The target is a PTS EIIB type-3 domain-containing protein from Bacilli.

Target sequence: MKVLLACGGGMSSSILAENLVAEAKKNGDEDFYMEATGTEAVGLKMQQEDWDALLLAPQVSFRKAHLQKEADAKGIPLIPIEGVLYTPMGIPDLYRLVKESVGK

Starting nanobody, numbered sequentially: EVQLVESGGGLVQPGGSLRLSCAASGFTSSDSITGWFRQAPGQEREFVAWIFDDDDFSYYSDSAKGRFTISRDNAKNTVYLQMNSLKPEDTGVYFCAKWYLASGSGRAYESWGQGTQVTVSS

Predicted structure:
């Protein structure tokens, strides 16, 4: 499963990514791949590579309407991350949400 | 390893204000996220607010939004929770927590304070 995180940058996206990859490994998802990018670069990343989902960091939630169009054009879910899930305590629930949203 | 000490709790009347402090000690070379959580007796610990160390973005629970303000003073390694218009429902032990990346490992760590009591009662 390959997921793209739209974020504003900074170390918080690295904290989330490290925790989510570790959670996937605990669930036997050894091929889980995650990459963070600025919201302005999402369109290019989506054109260059295939993704299973687009995750939206809470600090850039104002971009949701625009990024939803990009996700819809590729037929993948856009998953806005609620602020409570953007923490290590929320990681198990976030992983479950991502897996369910990608399907099945 | 980062250690956190909360302070500023106390007894206050409904409608009153308190400012909680979360002082961090122990240096890391990573940026971090600091959050406030609270726990009423017999209840699960619930999210109140969090803030990034390296920008001004913050996020609040529905119950905190509009009444509470989280802020930071990086020179003092301290995060604050200004609580206004306090209600009896805000009563509980308030904990701060910090999530950070350890230098050289890429592994995320978390630290919790011991908590400070807030009681809102007439």
């Amino acid at each position: 499963m390959k997921v793209l995180l739209a974020c504003g940058g900074g170390m918080s996206s690295s904290i989330l990514a490290e925790n989510l990859v570790a959670e996937a490994k605990k669930n036997g998802d050894e091929d889980f791949y995650m990459e963070a990018t600025g919201t302005e670069a999402v369109g290019l990343k989506m054109q260059q590579e295939d993704w299973d989902a687009l995750l939206l960091a809470p600090q850039v939630s104002f971009r949701k309407a625009h990024l939803q169009k990009e996700a819809d054009a590729k037929g993948i879910p856009l998953i806005p991350i609620e602020g409570v899930l953007y923490t290590p305590m929320g990681i198990p629930d976030l992983y479950r949400l991502v897996k369910e949203s990608v399907g099945k | 390893e980062v250690q956190l000490v909360e302070s500023g709790g106390g007894l206050v009347q409904p409608g009153g204000s308190l400012r909680l402090s979360c002082a961090a000690s122990g240096f890391t070379s990573s940026d971090s996220i600091t959050g406030w959580f609270r726990q009423a007796p017999g209840q699960e610990r619930e999210f109140v607010a969090w803030i990034f160390d390296d920008d001004d973005f913050s996020y609040y629970s529905d119950s905190a939004k509009g009444r509470f303000t989280i802020s930071r003073d990086n020179a003092k390694n301290t995060v604050y929770l200004q609580m206004n218009s306090l209600k009896p429902e805000d009563t509980g032990v308030y904990f701060c927590a910090k999530w950070y990346l350890a230098s050289g490992s890429g592994r995320a760590y978390e630290s919790w304070g011991q908590g400070t009591q807030v009681t809102v009662s007439s």

All structures and outcomes here are model predictions, so experiments might show different effects on binding.

## Variant 1

With the starting nanobody as the reference, what does D31S+G106N do?

Result: Predicted stability is about the same, so the reference stays. In CDR1, serine packs against target M11 as aspartate did, suggesting that this contact needs no charge. Position 106 in CDR3 still only grazes target E18.

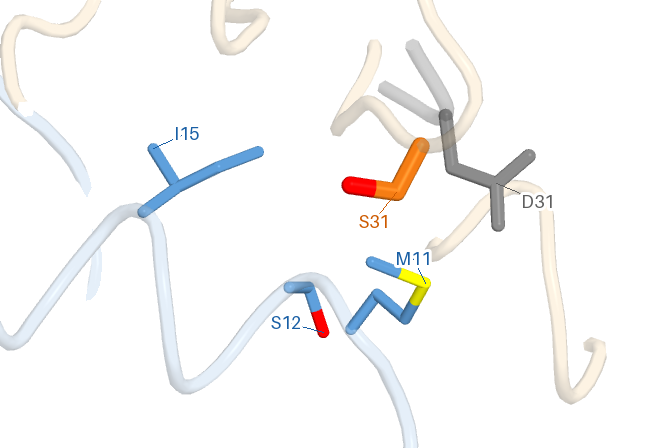
D31S near target M11, S12 and I15, with the old side chain gray, the new one orange and target residues blue. Here and below, any dashes link polar atoms that lie close in one sampled model; some don't hold up in repeat predictions, and the text doesn't count them.

## Variant 2

How does S32G+R107K fare?

Result: The pair is predicted to leave stability essentially unchanged and is dropped. Both positions are peripheral: before and after, binder residue 32 brushes target I15, and residue 107, still positive, brushes target E18.

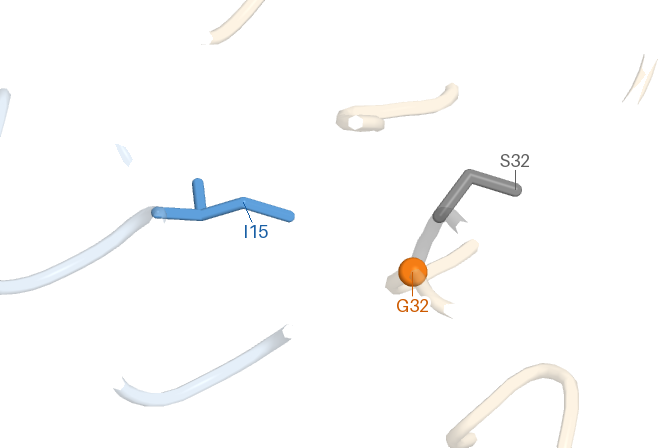
S32G beside target I15.

## Variant 3

What follows from F57W+G106Q+R107K+E110S?

Result: No real change in stability is predicted, and the reference stands. In CDR2, W57 covers target P58 and Q59 as phenylalanine did, so another large aromatic seems acceptable. Binder S110 moves against target P88 without evident benefit, while Q106 and K107 stay at the fringe.

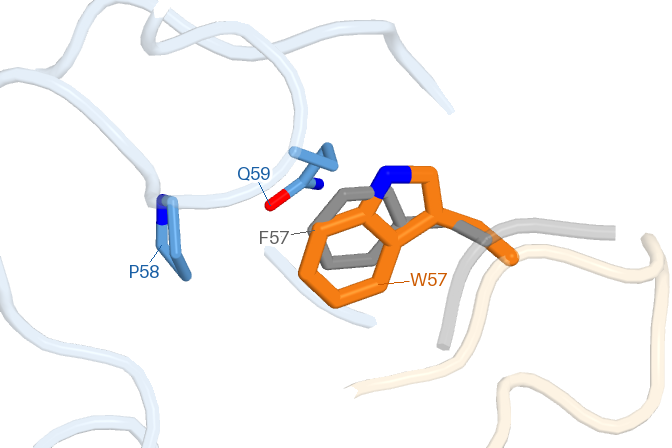
F57W with target P58 and Q59.

## Variant 4

What is the effect of S32V+F52Y?

Result: The complex is predicted to be about as stable as before, so neither swap is kept. Y52 in CDR2 preserves the ring's packing against target S12, Q59 and Y86, apparently with room for the hydroxyl. Binder residue 32 loses only a faint contact with target I15.

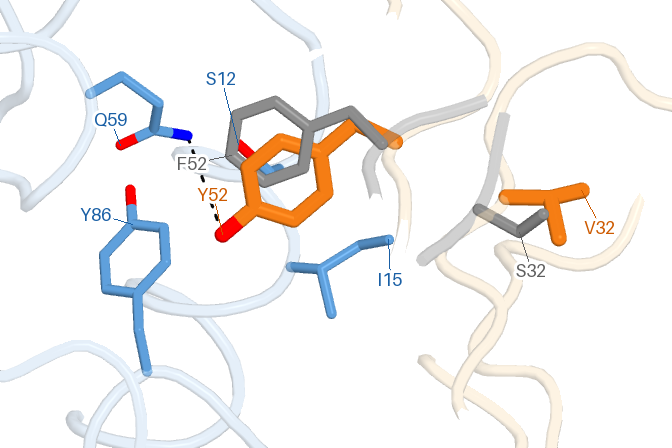
F52Y and S32V with target S12, I15, Q59 and Y86.

## Variant 5

How does F57T+L101Y compare with the reference?

Result: It is predicted to destabilize the complex and is discarded. Binder F57 lay against target P58 and Q59, and L101 in CDR3 against target M11 and I15. The variant cannot be placed reliably, so a lost ring at 57 or crowding at 101 are only possible explanations.

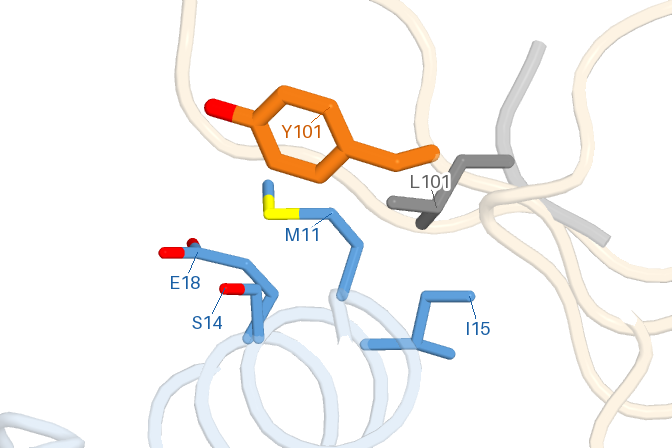
L101Y with target M11, S14, I15 and E18.

## Variant 6

What happens with D31E+L101N?

Result: The predicted effect is neutral, leaving the reference in place. Binder E31 keeps the contact with target M11. N101 trades leucine's hydrophobic packing for light touches on target S14, I15 and E18, which suggests that this packing is dispensable.

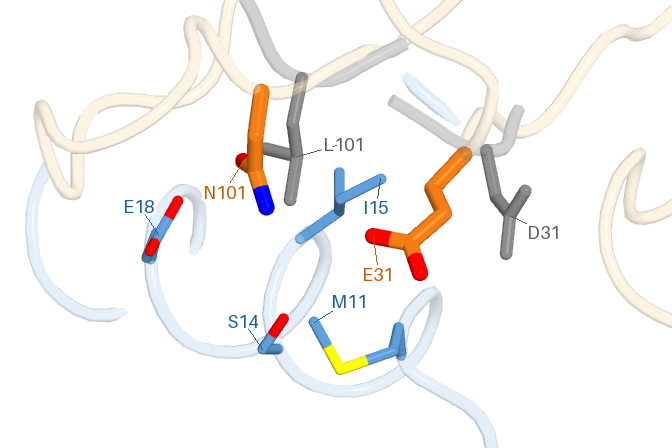
L101N and D31E with target M11, S14, I15 and E18.

## Variant 7

What does F52T+W99I do?

Result: Destabilization is predicted, and the pair is rejected. Binder F52 met target S12, Q59 and Y86, while W99 in CDR3 rested on target P88. Smaller, branched side chains may fail to cover these surfaces, but no dependable pose emerges to show which swap matters.

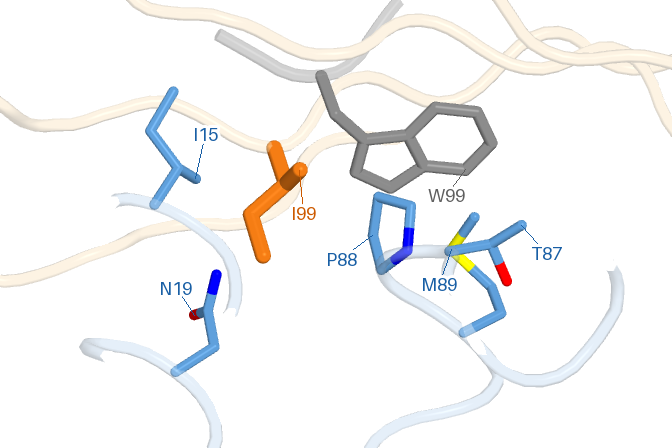
W99I with target I15, N19, T87, P88 and M89.

## Variant 8

Where does R107I+A108G leave the complex?

Result: Its predicted stability hardly moves, and the reference is retained. The pose shifts, and binder G108 forms a backbone hydrogen bond to target E18, which alanine only skimmed. I107 grazes that glutamate as arginine did, so a positive charge seems unnecessary in this setting.

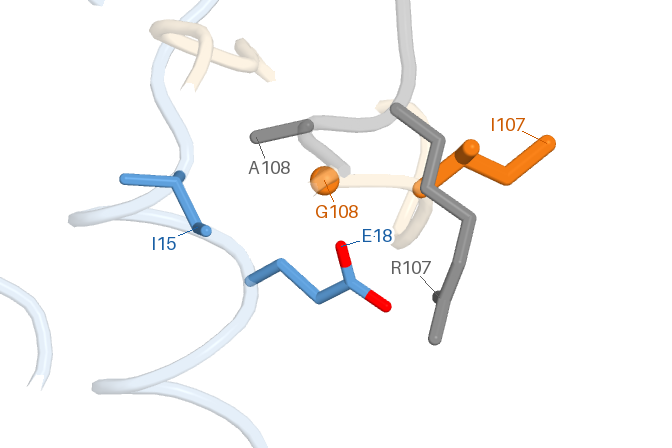
A108G and R107I near target I15 and E18, with the old binder laid onto the new pose.

## Variant 9

What comes of I33L+G106Q?

Result: These swaps are predicted neither to stabilize nor to destabilize the complex, and are set aside. Residue 33 in CDR1 switches from target S12 and I15 to T87, perhaps an even exchange of packing. Binder residue 106 remains marginal beside target E18.

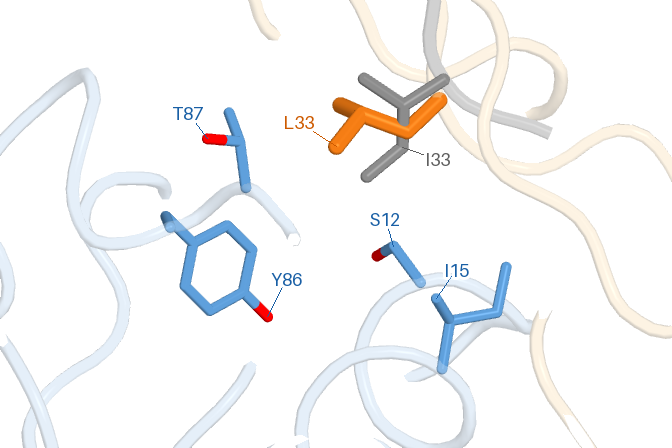
I33L with target S12, I15, Y86 and T87.

## Variant 10

How does S32G+D55E+Y100W+E110V fare?

Result: The combination is predicted to stabilize the complex and becomes the reference. V110 in CDR3 packs against target P88, a nonpolar ring that glutamate scarcely reached. The longer E55 in CDR2 brushes target G8, G10 and S12 as well as Q59, while binder G32 and W100 still only graze target I15.

Valine plausibly suits the proline, but serine made that contact in variant 3 without a gain, and no single swap can take the credit.

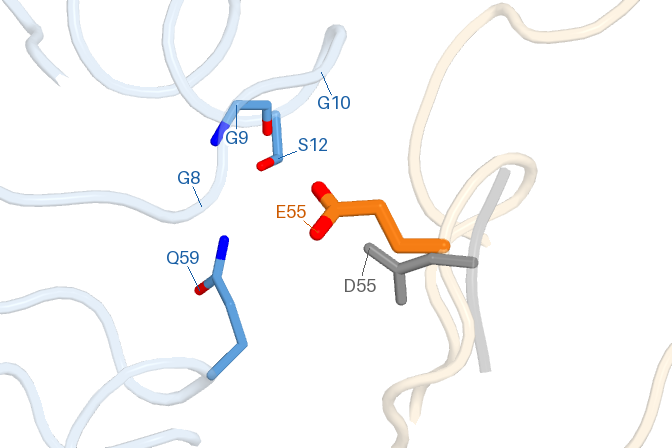
D55E with target G8, G9, G10, S12 and Q59.

## Variant 11

What is the effect of S105T+Y109E?

Result: Stabilization is predicted, and both swaps join the reference. Neither CDR3 position has a steady target contact before or after, so the effect may be indirect, through loop shape. Binder W100 now settles against target I15, L16 and Y86, although binder F52, L101 and A108 lose packing on target S12, I15 and E18, respectively.

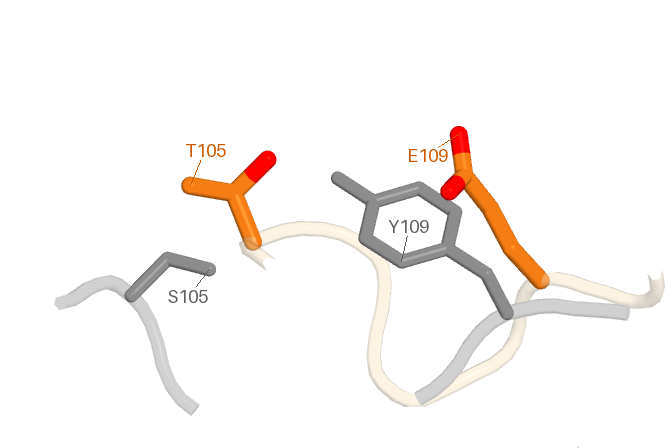
S105T and Y109E, with the old binder laid onto the new pose and no target residue close enough to draw.

## Variant 12

What happens with D31Y+F52L+E55L+Y59W?

Result: The set is predicted to destabilize the complex, so the reference holds. Binder L52 keeps target Q59 but loses Y86, and binder W100 loses its packing on target I15, L16 and Y86. In CDR2, W59 keeps target G83 and exchanges V84 for P58 and E82. Binder Y31 gains target M11, while L55 stays peripheral. Losing the ring at 52 or adding bulk at 59 could be responsible.

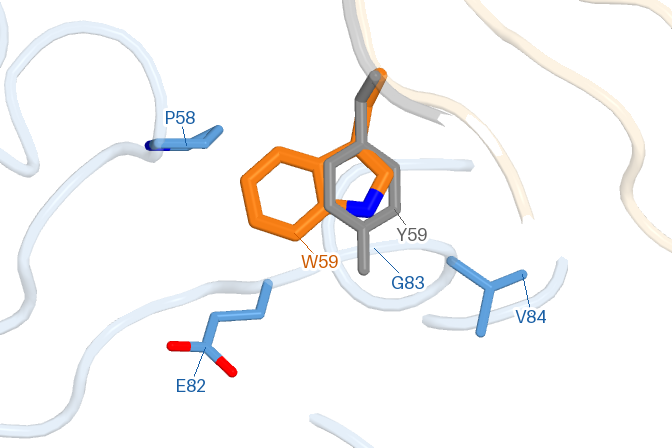
Y59W with target P58, E82, G83 and V84.

## Variant 13

And what of Y59W+V110K?

Result: A less stable complex is predicted, and neither swap is adopted. Binder W59 again leaves target V84 for P58, and W100 again loses its packing. K110 scarcely reaches target P88, probably a poorer partner for charged lysine than for valine, though the two swaps cannot be separated.

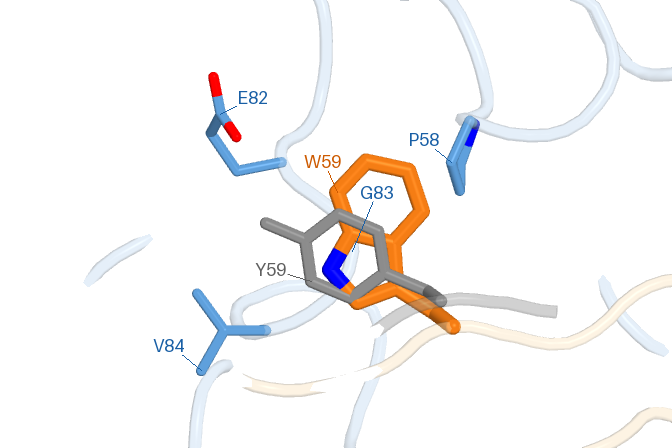
Y59W beside target P58, E82, G83 and V84.

## Variant 14

How does F57S+W100F compare with the reference?

Result: It is predicted to destabilize the complex strongly and is discarded. Binder S57 loses target P58 and only skims Q59. F100 merely brushes target I15, whereas tryptophan packed against target I15, L16, Y86, T87 and I91. A salt bridge from binder R107 to target E18 also disappears. Shrinking both aromatics probably leaves too much surface uncovered.

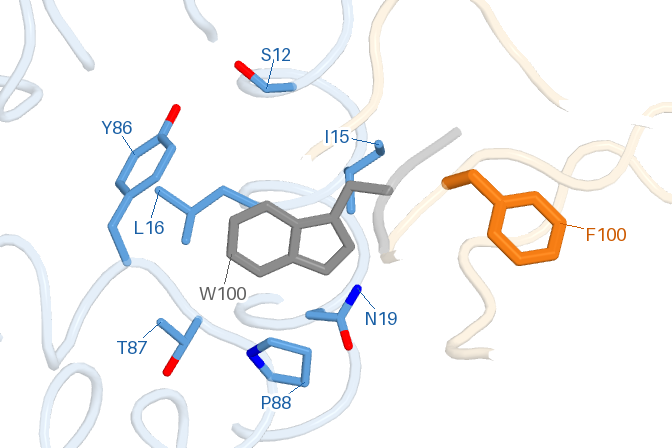
W100F with target residues including I15, L16, Y86 and T87.

## Variant 15

What does Y59N+G104S do?

Result: This pair is predicted to stabilize the complex and is carried into the reference. Where tyrosine lay against target G83 and V84, N59 hydrogen-bonds to the G83 backbone. Glycine leaves its backbone accessible, which may suit a short amide. S104 in CDR3 has no steady target contact, though an indirect role is possible.

Binder F37 and W50 gain packing on target T87, and F47 on target G83. Binder W100 loses its packing on target I15, L16 and Y86, so those contacts appear not to be essential.

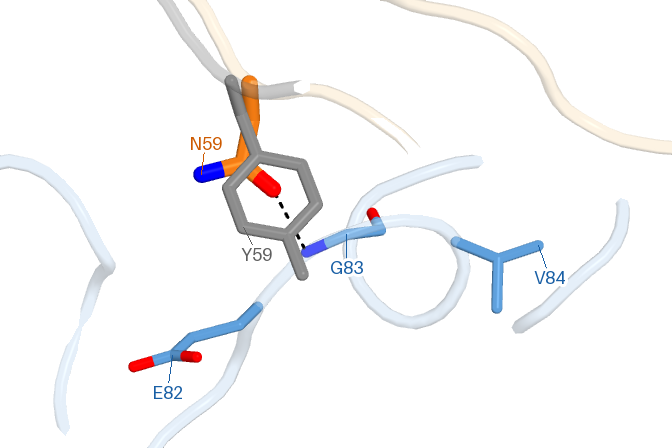
Y59N with target E82, G83 and V84.

## Variant 16

What follows from F57H+L101I?

Result: Marked destabilization is predicted, and the reference stays. The contacts do not explain it: binder H57 retains target P58 and Q59 and adds a hydrogen bond to the P58 backbone, while I101 packs on target S14 and I15 as well as E18. Possibly the smaller, more polar histidine replaces phenylalanine poorly.

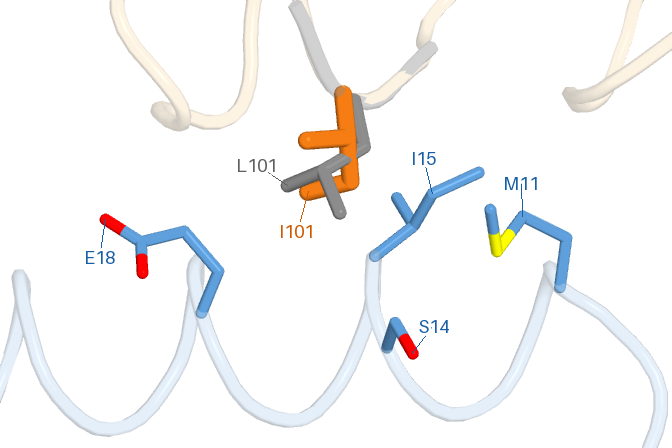
L101I with target M11, S14, I15 and E18.

## Variant 17

How does F57R+N59L fare?

Result: These swaps are predicted to destabilize the complex greatly and are rejected. No trustworthy pose is available to explain why. Chemically, leucine's side chain cannot reproduce the hydrogen bond to target G83, and arginine replaces the ring over target P58 with a flexible, charged group.

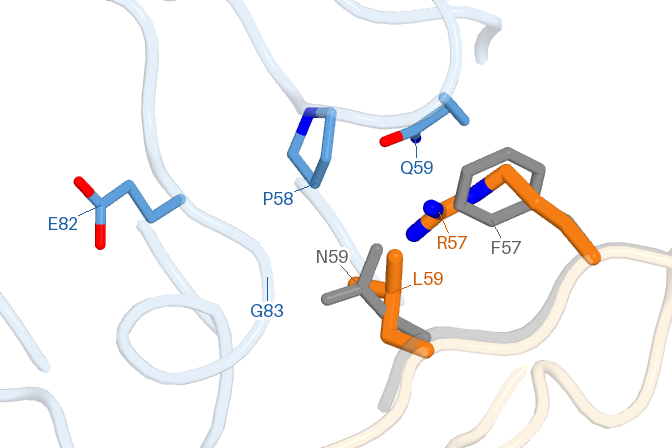
N59L and F57R with target P58, Q59, E82 and G83.

## Variant 18

What comes of N59Y+S103P?

Result: The prediction is a destabilized complex, so the reference is unchanged. Binder Y59 rests on target G83 without the hydrogen bond, and packing of binder F47 on target G83 and W50 on target T87 is lost. P103 makes no steady target contact but might constrain CDR3.

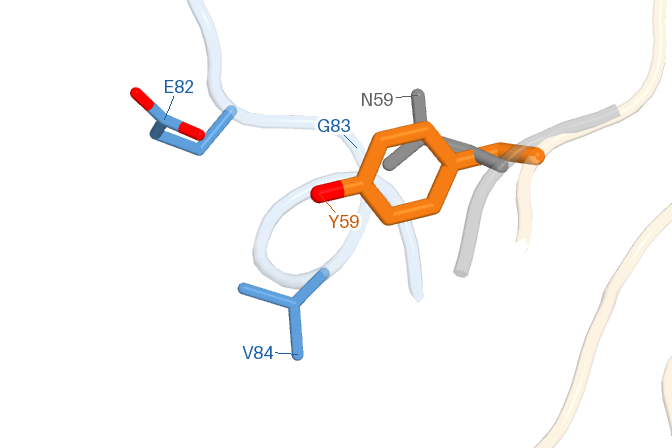
N59Y with target E82, G83 and V84.

## Variant 19

What is the effect of N59Y+W100Y?

Result: The pair is predicted to destabilize the complex and is dropped. Binder residue 100 only grazes target I15 with either ring, while Y59 again gives up the hydrogen bond to target G83. Losses alongside different partner swaps point toward N59 being useful, without isolating it.

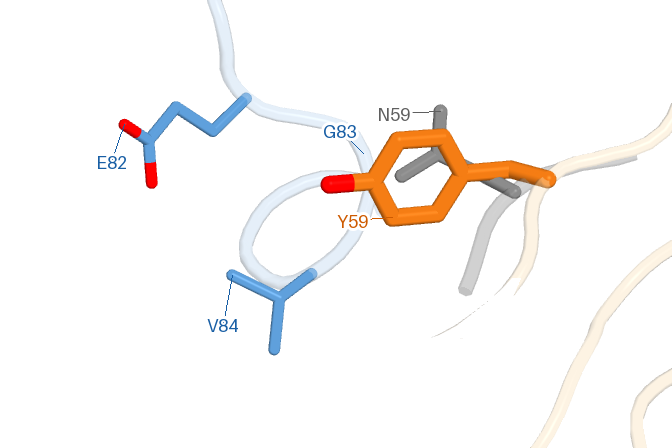
N59Y beside target E82, G83 and V84.

## The resulting design

The best design is variant 15, which carries S32G+D55E+Y59N+Y100W+G104S+S105T+Y109E+E110V. Its complex is predicted to be far more stable than the starting one, with moderate confidence in the modelled interface.

Final sequence: EVQLVESGGGLVQPGGSLRLSCAASGFTSSDGITGWFRQAPGQEREFVAWIFDDEDFSNYSDSAKGRFTISRDNAKNTVYLQMNSLKPEDTGVYFCAKWWLASSTGRAEVSWGQGTQVTVSS

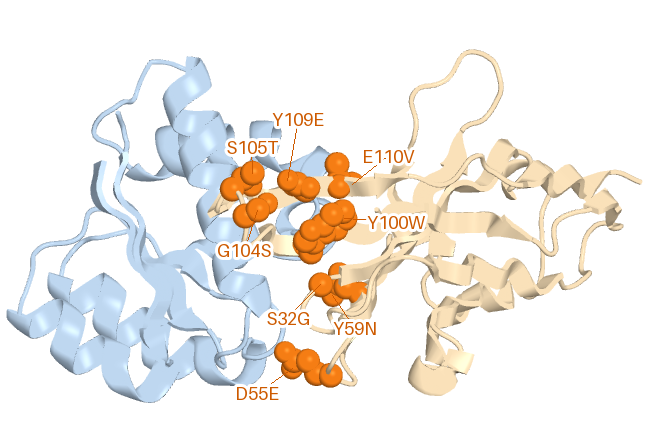
The whole final complex, with the target pale blue, the binder pale orange and side chains that differ from the start as orange spheres.

The predictions favor a largely aromatic binding face. In CDR2, W50, F52 and F57 together cover target P58, Q59 and Y86, and in CDR3, W99 meets target T87 and P88. Framework F37, R45, F47 and W112 pack along target G83, V84, T87 and M89, although they, like W50, were never varied.

On the binder, the favored choices are phenylalanine or tyrosine at 52, phenylalanine or tryptophan at 57, and asparagine at 59 to bond with the target G83 backbone. Tryptophans at 99 and 100, valine at 110 and the noncontacting pair T105 and E109 also seem worth keeping. Positions 32, 106 and 107 appear tolerant.

The predictions disfavor small, polar or charged replacements at 57, loss of the rings at 52 and 99, bulky or nonpolar residues at 59, and possibly lysine at 110. Because every variant combines swaps, each of these preferences remains an inference.